The target is an IS1595 family transposase from Alphaproteobacteria, or possibly one domain of it. The binding site is a largely helical surface of aromatic and aliphatic side chains, with some polar residues in the adjoining loops.

Target sequence: MSVLSKPYFHDEEAAFAFVEGIIWNGEPSCPHCGVVGRAYALKNVRSKPSKKHPEGVVRHGLKKCGACRGQFTVRKGTIFEESHLEMHKWLQAIYLMCASKKGISALQLQRTLEVQYNTAWFLAHRIREAMRSG

The binder is a nanobody of 118 residues, with this starting sequence: QVQLVESGGGLVQPGGSLRLSCVDSRSFFIIADMNWYRQAPGKERELVAALSPDGRTDYADSVKGRFTISRDNAKNTVYLQMRDLKPEDTAVYYCNLDFKALGASGPWGQGTQVTVSS

The predicted pose of the binder on its target:
Amino acid sequence: MSVLSKPYFHDEEAAFAFVEGIIWNGEPSCPHCGVVGRAYALKNVRSKPSKKHPEGVVRHGLKKCGACRGQFTVRKGTIFEESHLEMHKWLQAIYLMCASKKGISALQLQRTLEVQYNTAWFLAHRIREAMRSG
Amino acid sequence: QVQLVESGGGLVQPGGSLRLSCVDSRSFFIIADMNWYRQAPGKERELVAALSPDGRTDYADSVKGRFTISRDNAKNTVYLQMRDLKPEDTAVYYCNLDFKALGASGPWGQGTQVTVSS
């Protein structure tokens, strides 16, 4: 069975659950007020309509803080900050870059993830920076 | 809360061998550095062996040539094969995952005791 067959590499809800489990380990920390453990999930929320998505897109992983009432996802304050790329594609990129002995080029990421080159370049740079900061 | 589960410890004579196992029930270790630490009574926890996602390994000088870290992705398991055990290897052994790309470390387990005595 291929490593990339894991659900969190293909299913967006599974991808968010995977990242949340690592970063928050079951206790979401509100990035707005710092309170831990008072956030709850918002279901069936969609983004505003756009030309590409007139019905909006599902906002996966959305939480609301019970203390300050701010909304957030696990993207806030992490390497996923301000990125609209699907979380499952982020995870594929992270895996490919972490597992490669020789490294992987932005062009190879572009082909594998089926994204624009600028997106692949952005991913590669952010992931490399995150791995050096550790 | 899911924790890493270590096993395989025990009492062994000097010169003996043990294989420790560490299982991650969430299948997350494929993008993590996998580490084995140990802590003897009254001492600080020390890194013993590390395995990066790309297969690179690193060992403490005190265990080089005697210990081997490896993984089985199909079983979500990381191993520490210990050979030629010495009394100074006596400690509680812990595995830990470090998700550098995500800026996060996984939790620690309760550890597994290794005792080497004549």

Residues are numbered sequentially along each chain, not by an antibody scheme. Nothing here is measured: every structure and every effect on binding is a prediction.

In the starting model, CDR1 rests Phe28 on target Phe18 and Ile22, Ile30 on target Tyr95, and Ile31 on target Phe18, Ile94 and Tyr95. In CDR2, Pro53 and Asp54 meet the stretch around target Cys98. In CDR3, Phe99 and Leu102 share target Ile22, while framework Gln1 hydrogen-bonds to target Asn25. Each trial mutates the best design so far, and its mutations are carried forward only if they improve on it.

Trial 1, Phe99→Glu + Lys100→Pro, is predicted to bind far worse. The variant cannot be placed reliably on the target. Glutamate puts a charge where phenylalanine covered target Ile22, and proline constrains the CDR3 backbone near target Met131. Either could be responsible.

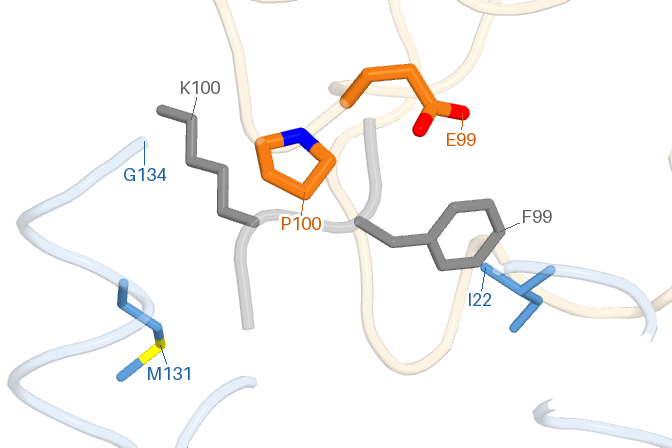
Phe99→Glu + Lys100→Pro laid onto the earlier pose, with old side chains gray, new ones orange, and target Ile22, Met131 and Gly134 blue. In every panel, a dashed line is a polar contact in that particular model; the description keeps to bonds found in a majority of the models.

In trial 2, the Pro53→Tyr + Ala104→Ile variant is predicted to bind less tightly than the starting design. Tyr53 keeps target Cys98 and reaches Met131, while Ile104 adds target Ile22 to Ile23. Elsewhere, binder Phe28 trades target Ile22 for Tyr8 and Phe9, and binder Gln1 loses part of its hold on target Asn25. The larger side chains may gain their contacts by disturbing others.

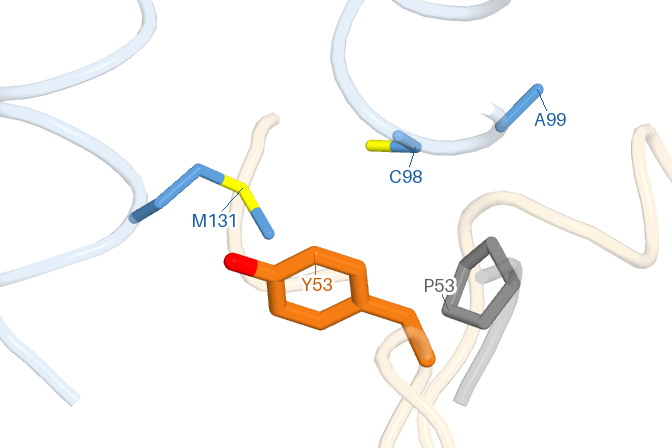
Pro53→Tyr with target Cys98, Ala99 and Met131.

Trial 3 puts Ile31→Gly + Leu102→Val on the binder, and predicted binding falls sharply. No dependable pose emerges. Glycine removes the side chain that lay against target Phe18, Ile94 and Tyr95, and valine shortens the one that reached target Ile22 and Phe80. Lost hydrophobic burial is a plausible cause, though the two effects cannot be separated.

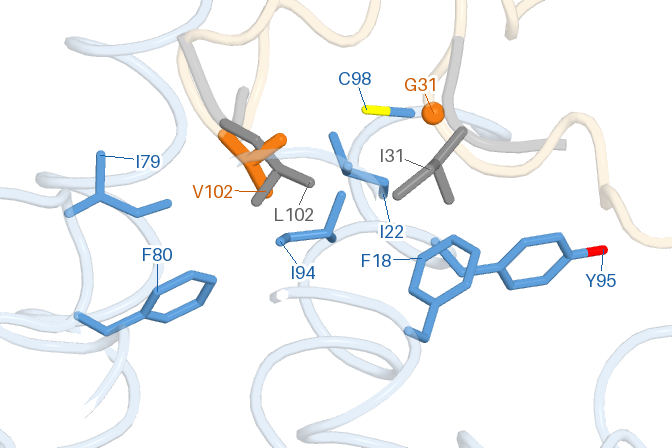
Ile31→Gly + Leu102→Val with target Phe18, Ile22, Phe80, Ile94 and Tyr95.

Trial 4 evaluates Lys100→Ile + Ala101→Ser, which greatly hurts modelled binding. Both original residues only graze the target, around its Ala130 and Met131, yet the variant has no convincing pose. Such light contacts do not explain so large a loss.

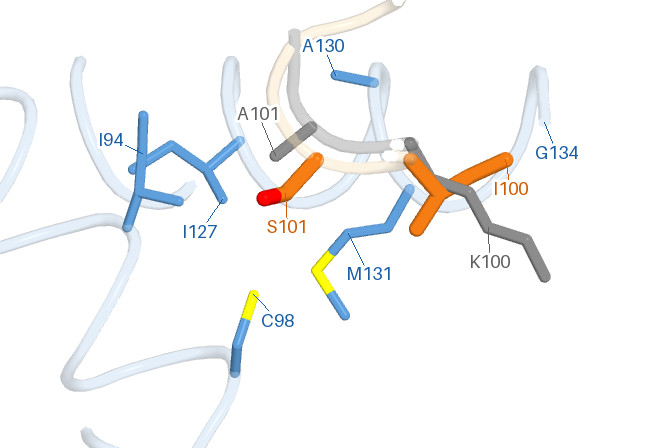
Lys100→Ile + Ala101→Ser with target Ile94, Cys98, Ile127, Ala130 and Met131.

In trial 5, Gly103→Gln is expected to improve binding. Glycine made no lasting contact, whereas glutamine lies against target Ala130 and hydrogen-bonds to target Ser133. Binder Lys100 and Ala101 also settle onto target Met131, and binder Ser27 gains a hydrogen bond to target Lys6, although binder Gln1 loses its bonds to target Asn25. Glutamine seems suited to this helix end, offering methylene groups for packing and an amide for polar partners. The mutation is carried forward.

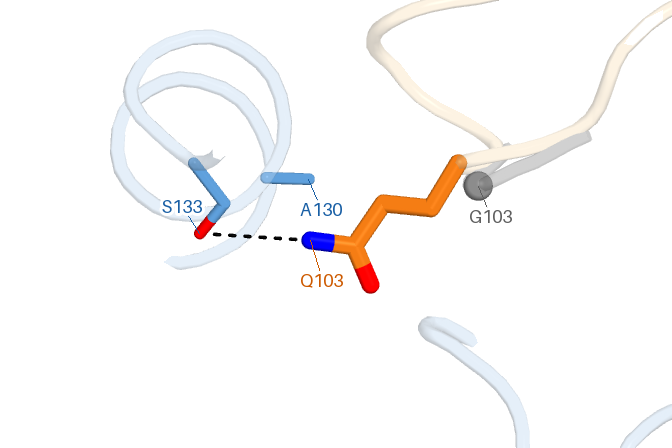
Gly103→Gln with target Ala130 and Ser133.

Trial 6, Lys100→Tyr, is expected to bind far worse than the Gln103 design. Lysine lay against target Met131, but the ring only brushes that residue and target Ala130. A new backbone hydrogen bond from binder Val2 to target Asn25 does not compensate. A slender, flexible chain may fit here better than a rigid ring.

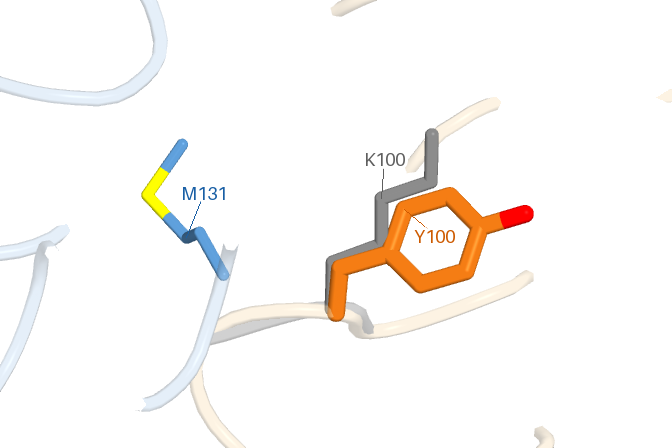
Lys100→Tyr with target Met131.

In trial 7, the Lys100→Phe variant is predicted to bind much less tightly. The side chain leaves target Met131 for Gly134. Since both rings fare badly as single mutations, tyrosine's hydroxyl is unlikely to be the problem. Lysine's shape or charge probably matters.

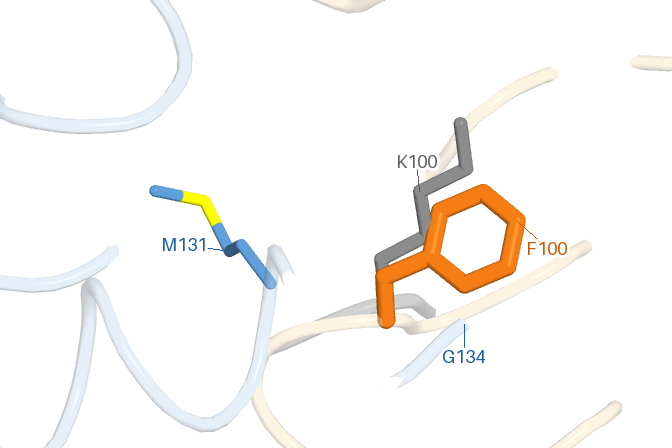
Lys100→Phe with target Met131 and Gly134.

Trial 8 makes Ser105→Gly, and computed binding goes down. Both residues merely skim target Ile22, so the contacts offer no explanation. Glycine might make CDR3 more flexible and thus costlier to order.

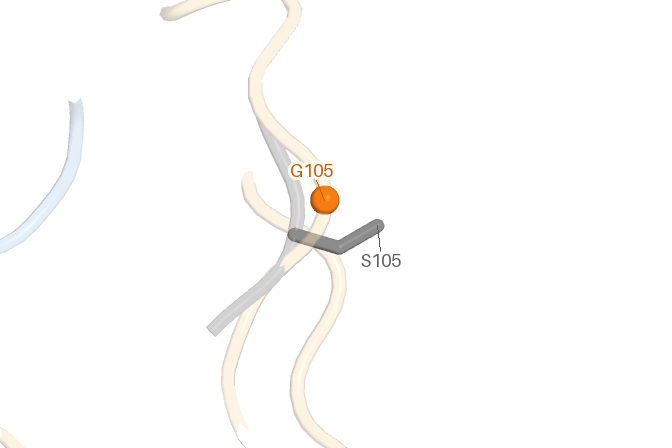
Ser105→Gly, with no target residue near enough to draw.

Trial 9 tests Ser27→Val, which hurts predicted binding. Serine touched and hydrogen-bonded to target Lys6 and made a backbone hydrogen bond to target Tyr8. Valine keeps only a glancing contact with Tyr8, although binder Gln1 regains a bond to the backbone of target Asn25. This polar spot appears to favor a small hydroxyl-bearing residue over a branched hydrocarbon.

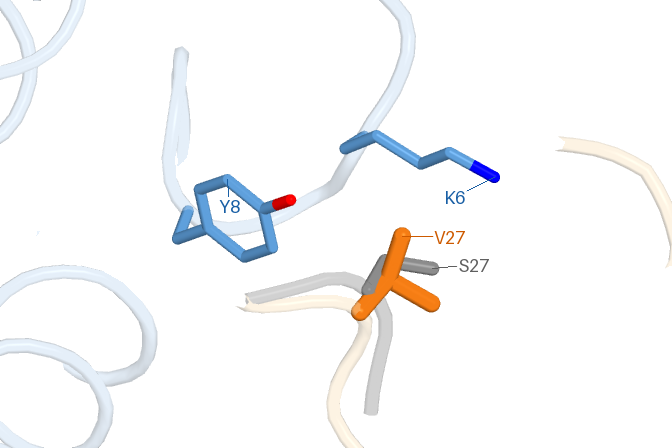
Ser27→Val with target Lys6 and Tyr8.

In trial 10, Arg26→Lys + Phe99→Tyr is expected to weaken binding. Tyr99 still covers target Ile22, but Lys26 gives up arginine's faint contacts with target Tyr8 and Phe18. Neighboring binder Ser27 loses its hydrogen bonds to target Lys6 and Tyr8. That echoes trial 9 and may account for the decline, though neither mutation is isolated.

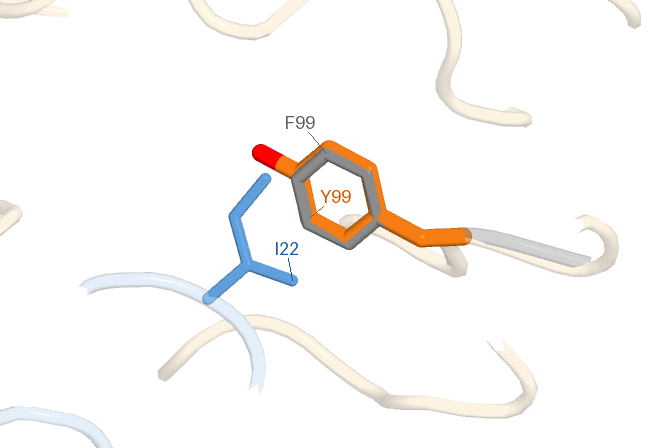
Phe99→Tyr with target Ile22.

Trial 11, Phe28→Leu + Ile31→Ser, is predicted to bind worse. Leu28 keeps target Phe18 but exchanges Ile22 for Tyr8 and Phe9. Ser31 scarcely reaches target Ile94 and Tyr95, and probably leaves that hydrophobic patch poorly covered. Binder Ser27 also loses its bond to target Lys6, and added packing by binder Ala104 on target Ile22 and Ile23 does not make up the difference.

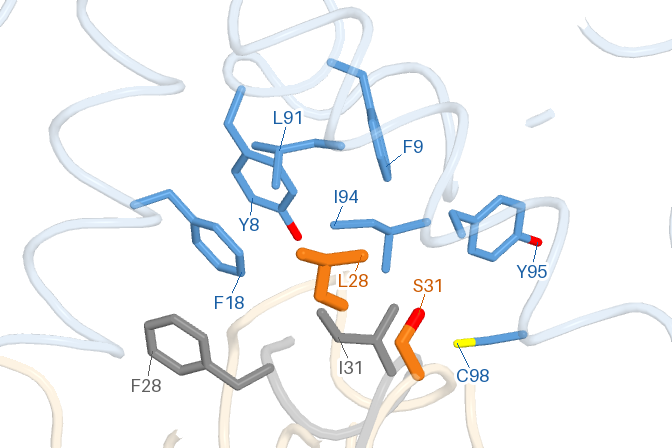
Phe28→Leu + Ile31→Ser, with the old binder laid onto the new pose beside target Tyr8, Phe9, Phe18, Ile94 and Tyr95.

In trial 12, the Phe28→Tyr + Phe99→Trp variant is predicted to bind more tightly than the best design so far. The partners are unchanged: Tyr28 meets target Phe18 and Ile22, and Trp99 meets target Ile22. Binder Asp54 even loses its backbone hydrogen bond with target Cys98. The larger aromatics may cover the same surface more fully, but the contacts do not establish this or show which mutation matters. Both are kept.

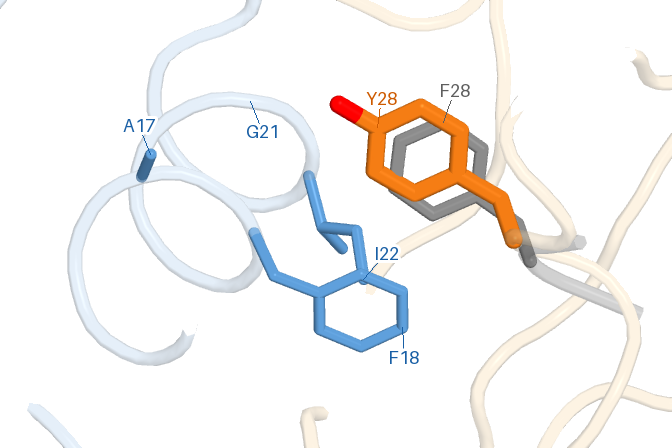
Phe28→Tyr with target Ala17, Phe18, Gly21 and Ile22.

Trial 13 introduces Ile30→Glu + Ile31→Glu, and modelled binding drops steeply. Together the isoleucines covered target Val3, Phe9, Phe18, Ile94 and Tyr95. Of that packing, only Glu31 against target Tyr95 remains. The pose shifts, and binder Ser27 parts from target Lys6. Carboxylates are costly to strip of water, which probably makes them a poor match for this nonpolar surface.

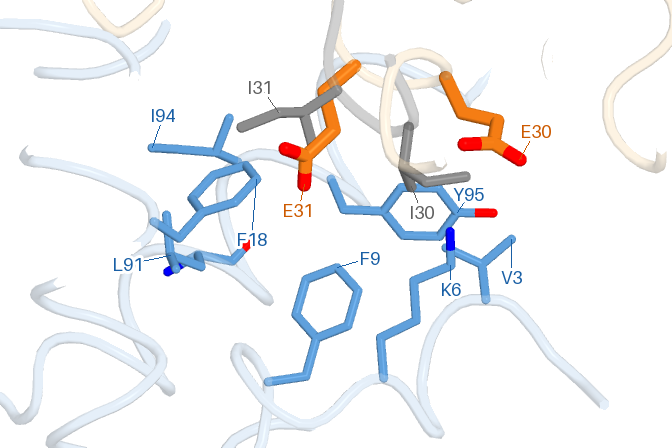
Ile30→Glu + Ile31→Glu with target Val3, Lys6, Phe9, Phe18, Ile94 and Tyr95.

Trial 14 evaluates Ser52→Ala + Asp98→Ile, which helps predicted binding. Neither position touches the target consistently, before or after, but binder Gln103 gains a hydrogen bond to the backbone of target Ala130. The benefit may be indirect, perhaps through loop shape, and cannot be assigned to either mutation alone. Both are carried forward.

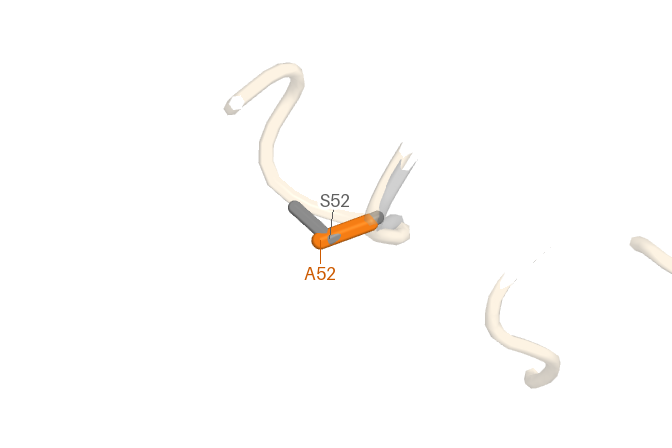
Ser52→Ala, with no target residue near enough to draw.

In trial 15, Trp99→Phe + Lys100→Glu is expected to weaken binding greatly. Phe99 still meets target Ile22 and Glu100 still meets target Met131. Binder Gln103 stops packing against target Ala130, while binder Pro107 picks up target Asn25. These modest changes hardly explain the size of the loss. The charge reversal is a reasonable suspect, but the smaller ring may contribute.

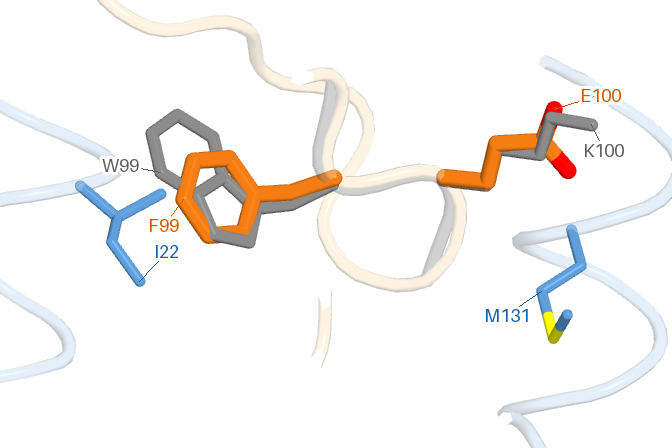
Trp99→Phe + Lys100→Glu with target Ile22 and Met131.

Trial 16, Ser27→Asn + Tyr28→Phe, is expected to bind worse. Phe28 retains target Phe18 and Ile22 and adds Gly21, but Asn27 does not reproduce serine's hydrogen bonds to target Lys6 and Tyr8. Binder Val2, Ile30 and Gln103 also lose contacts. Polarity alone may be insufficient at binder position 27, although the paired mutation clouds that inference.

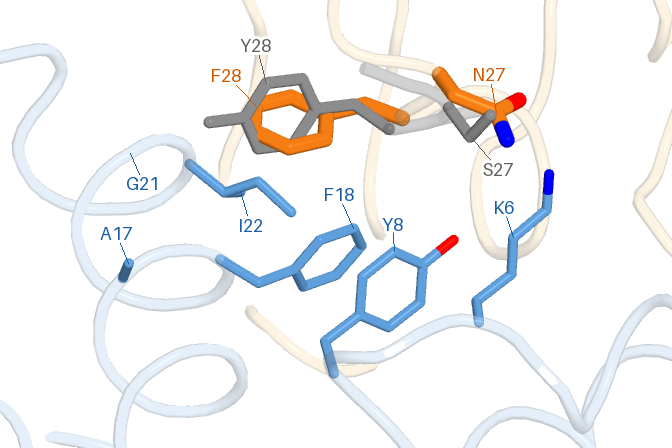
Ser27→Asn + Tyr28→Phe with target Lys6, Tyr8, Phe18, Gly21 and Ile22.

In trial 17, the Lys100→Gly + Gln103→Leu variant is predicted to bind far less tightly. It yields no trustworthy pose. Glycine removes the chain that lay on target Met131, and leucine has no side-chain amide to offer the backbone of target Ala130. Together they probably loosen CDR3 from this helix.

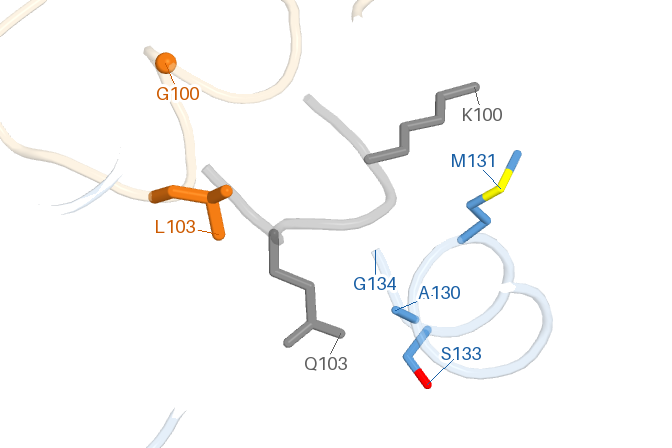
Lys100→Gly + Gln103→Leu laid onto the earlier pose, with target Ala130, Met131, Ser133 and Gly134.

Trial 18 places Ile31→Tyr + Ala104→Phe on the binder, and computed binding falls a long way. Tyr31 keeps isoleucine's partners, adds target Phe9 and hydrogen-bonds to the backbone of target Leu91, while Phe104 covers target Ile22 and Ile23. However, binder Val2 leaves target Ile22 and binder Ser27 leaves target Lys6. As in trial 2, extra bulk may add local contacts at the expense of the overall fit.

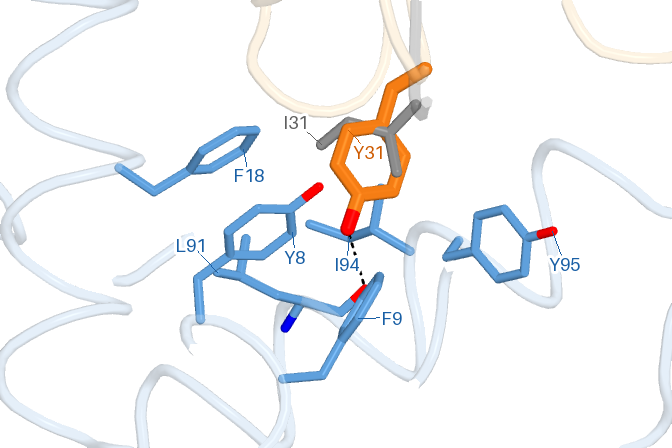
Ile31→Tyr with target Tyr8, Phe9, Phe18, Leu91, Ile94 and Tyr95.

The best design overall comes from trial 14 and carries Phe28→Tyr + Ser52→Ala + Asp98→Ile + Phe99→Trp + Gly103→Gln. It is predicted to bind far better than the starting design, and its interface is modelled with confidence.

Final sequence: QVQLVESGGGLVQPGGSLRLSCVDSRSYFIIADMNWYRQAPGKERELVAALAPDGRTDYADSVKGRFTISRDNAKNTVYLQMRDLKPEDTAVYYCNLIWKALQASGPWGQGTQVTVSS

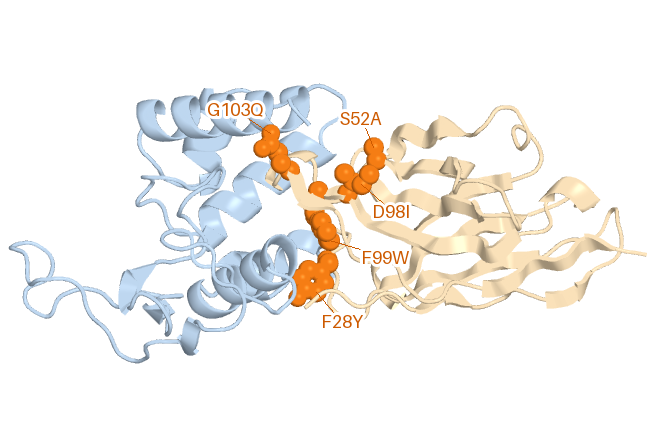
The whole final complex, with the target pale blue, the binder pale orange, and side chains that differ from the start as orange spheres.

For this target, the predictions favor a close-fitting hydrophobic center. Binder Ile30 and Ile31 cover the patch around target Phe9, Phe18, Ile94 and Tyr95, while binder Tyr28, Trp99 and Leu102 gather around target Ile22. Polar residues complete the interface: a small serine at binder position 27 for target Lys6 and Tyr8, and a glutamine at binder position 103 for target Ala130. Lysine is preferred at binder position 100, beside target Met131, as every variant replacing it fares far worse in the predictions. Binder Ala52 and Ile98 are favored as a pair despite making no steady contact.

The predictions argue most directly against aromatic rings at binder position 100, valine at 27 and glycine at 105. Paired mutations add cautions against negative charge at binder positions 30 and 31, shrinking or enlarging Ile31, and bulk at 104. An added contact is worth pursuing only when the fit of the whole interface improves with it.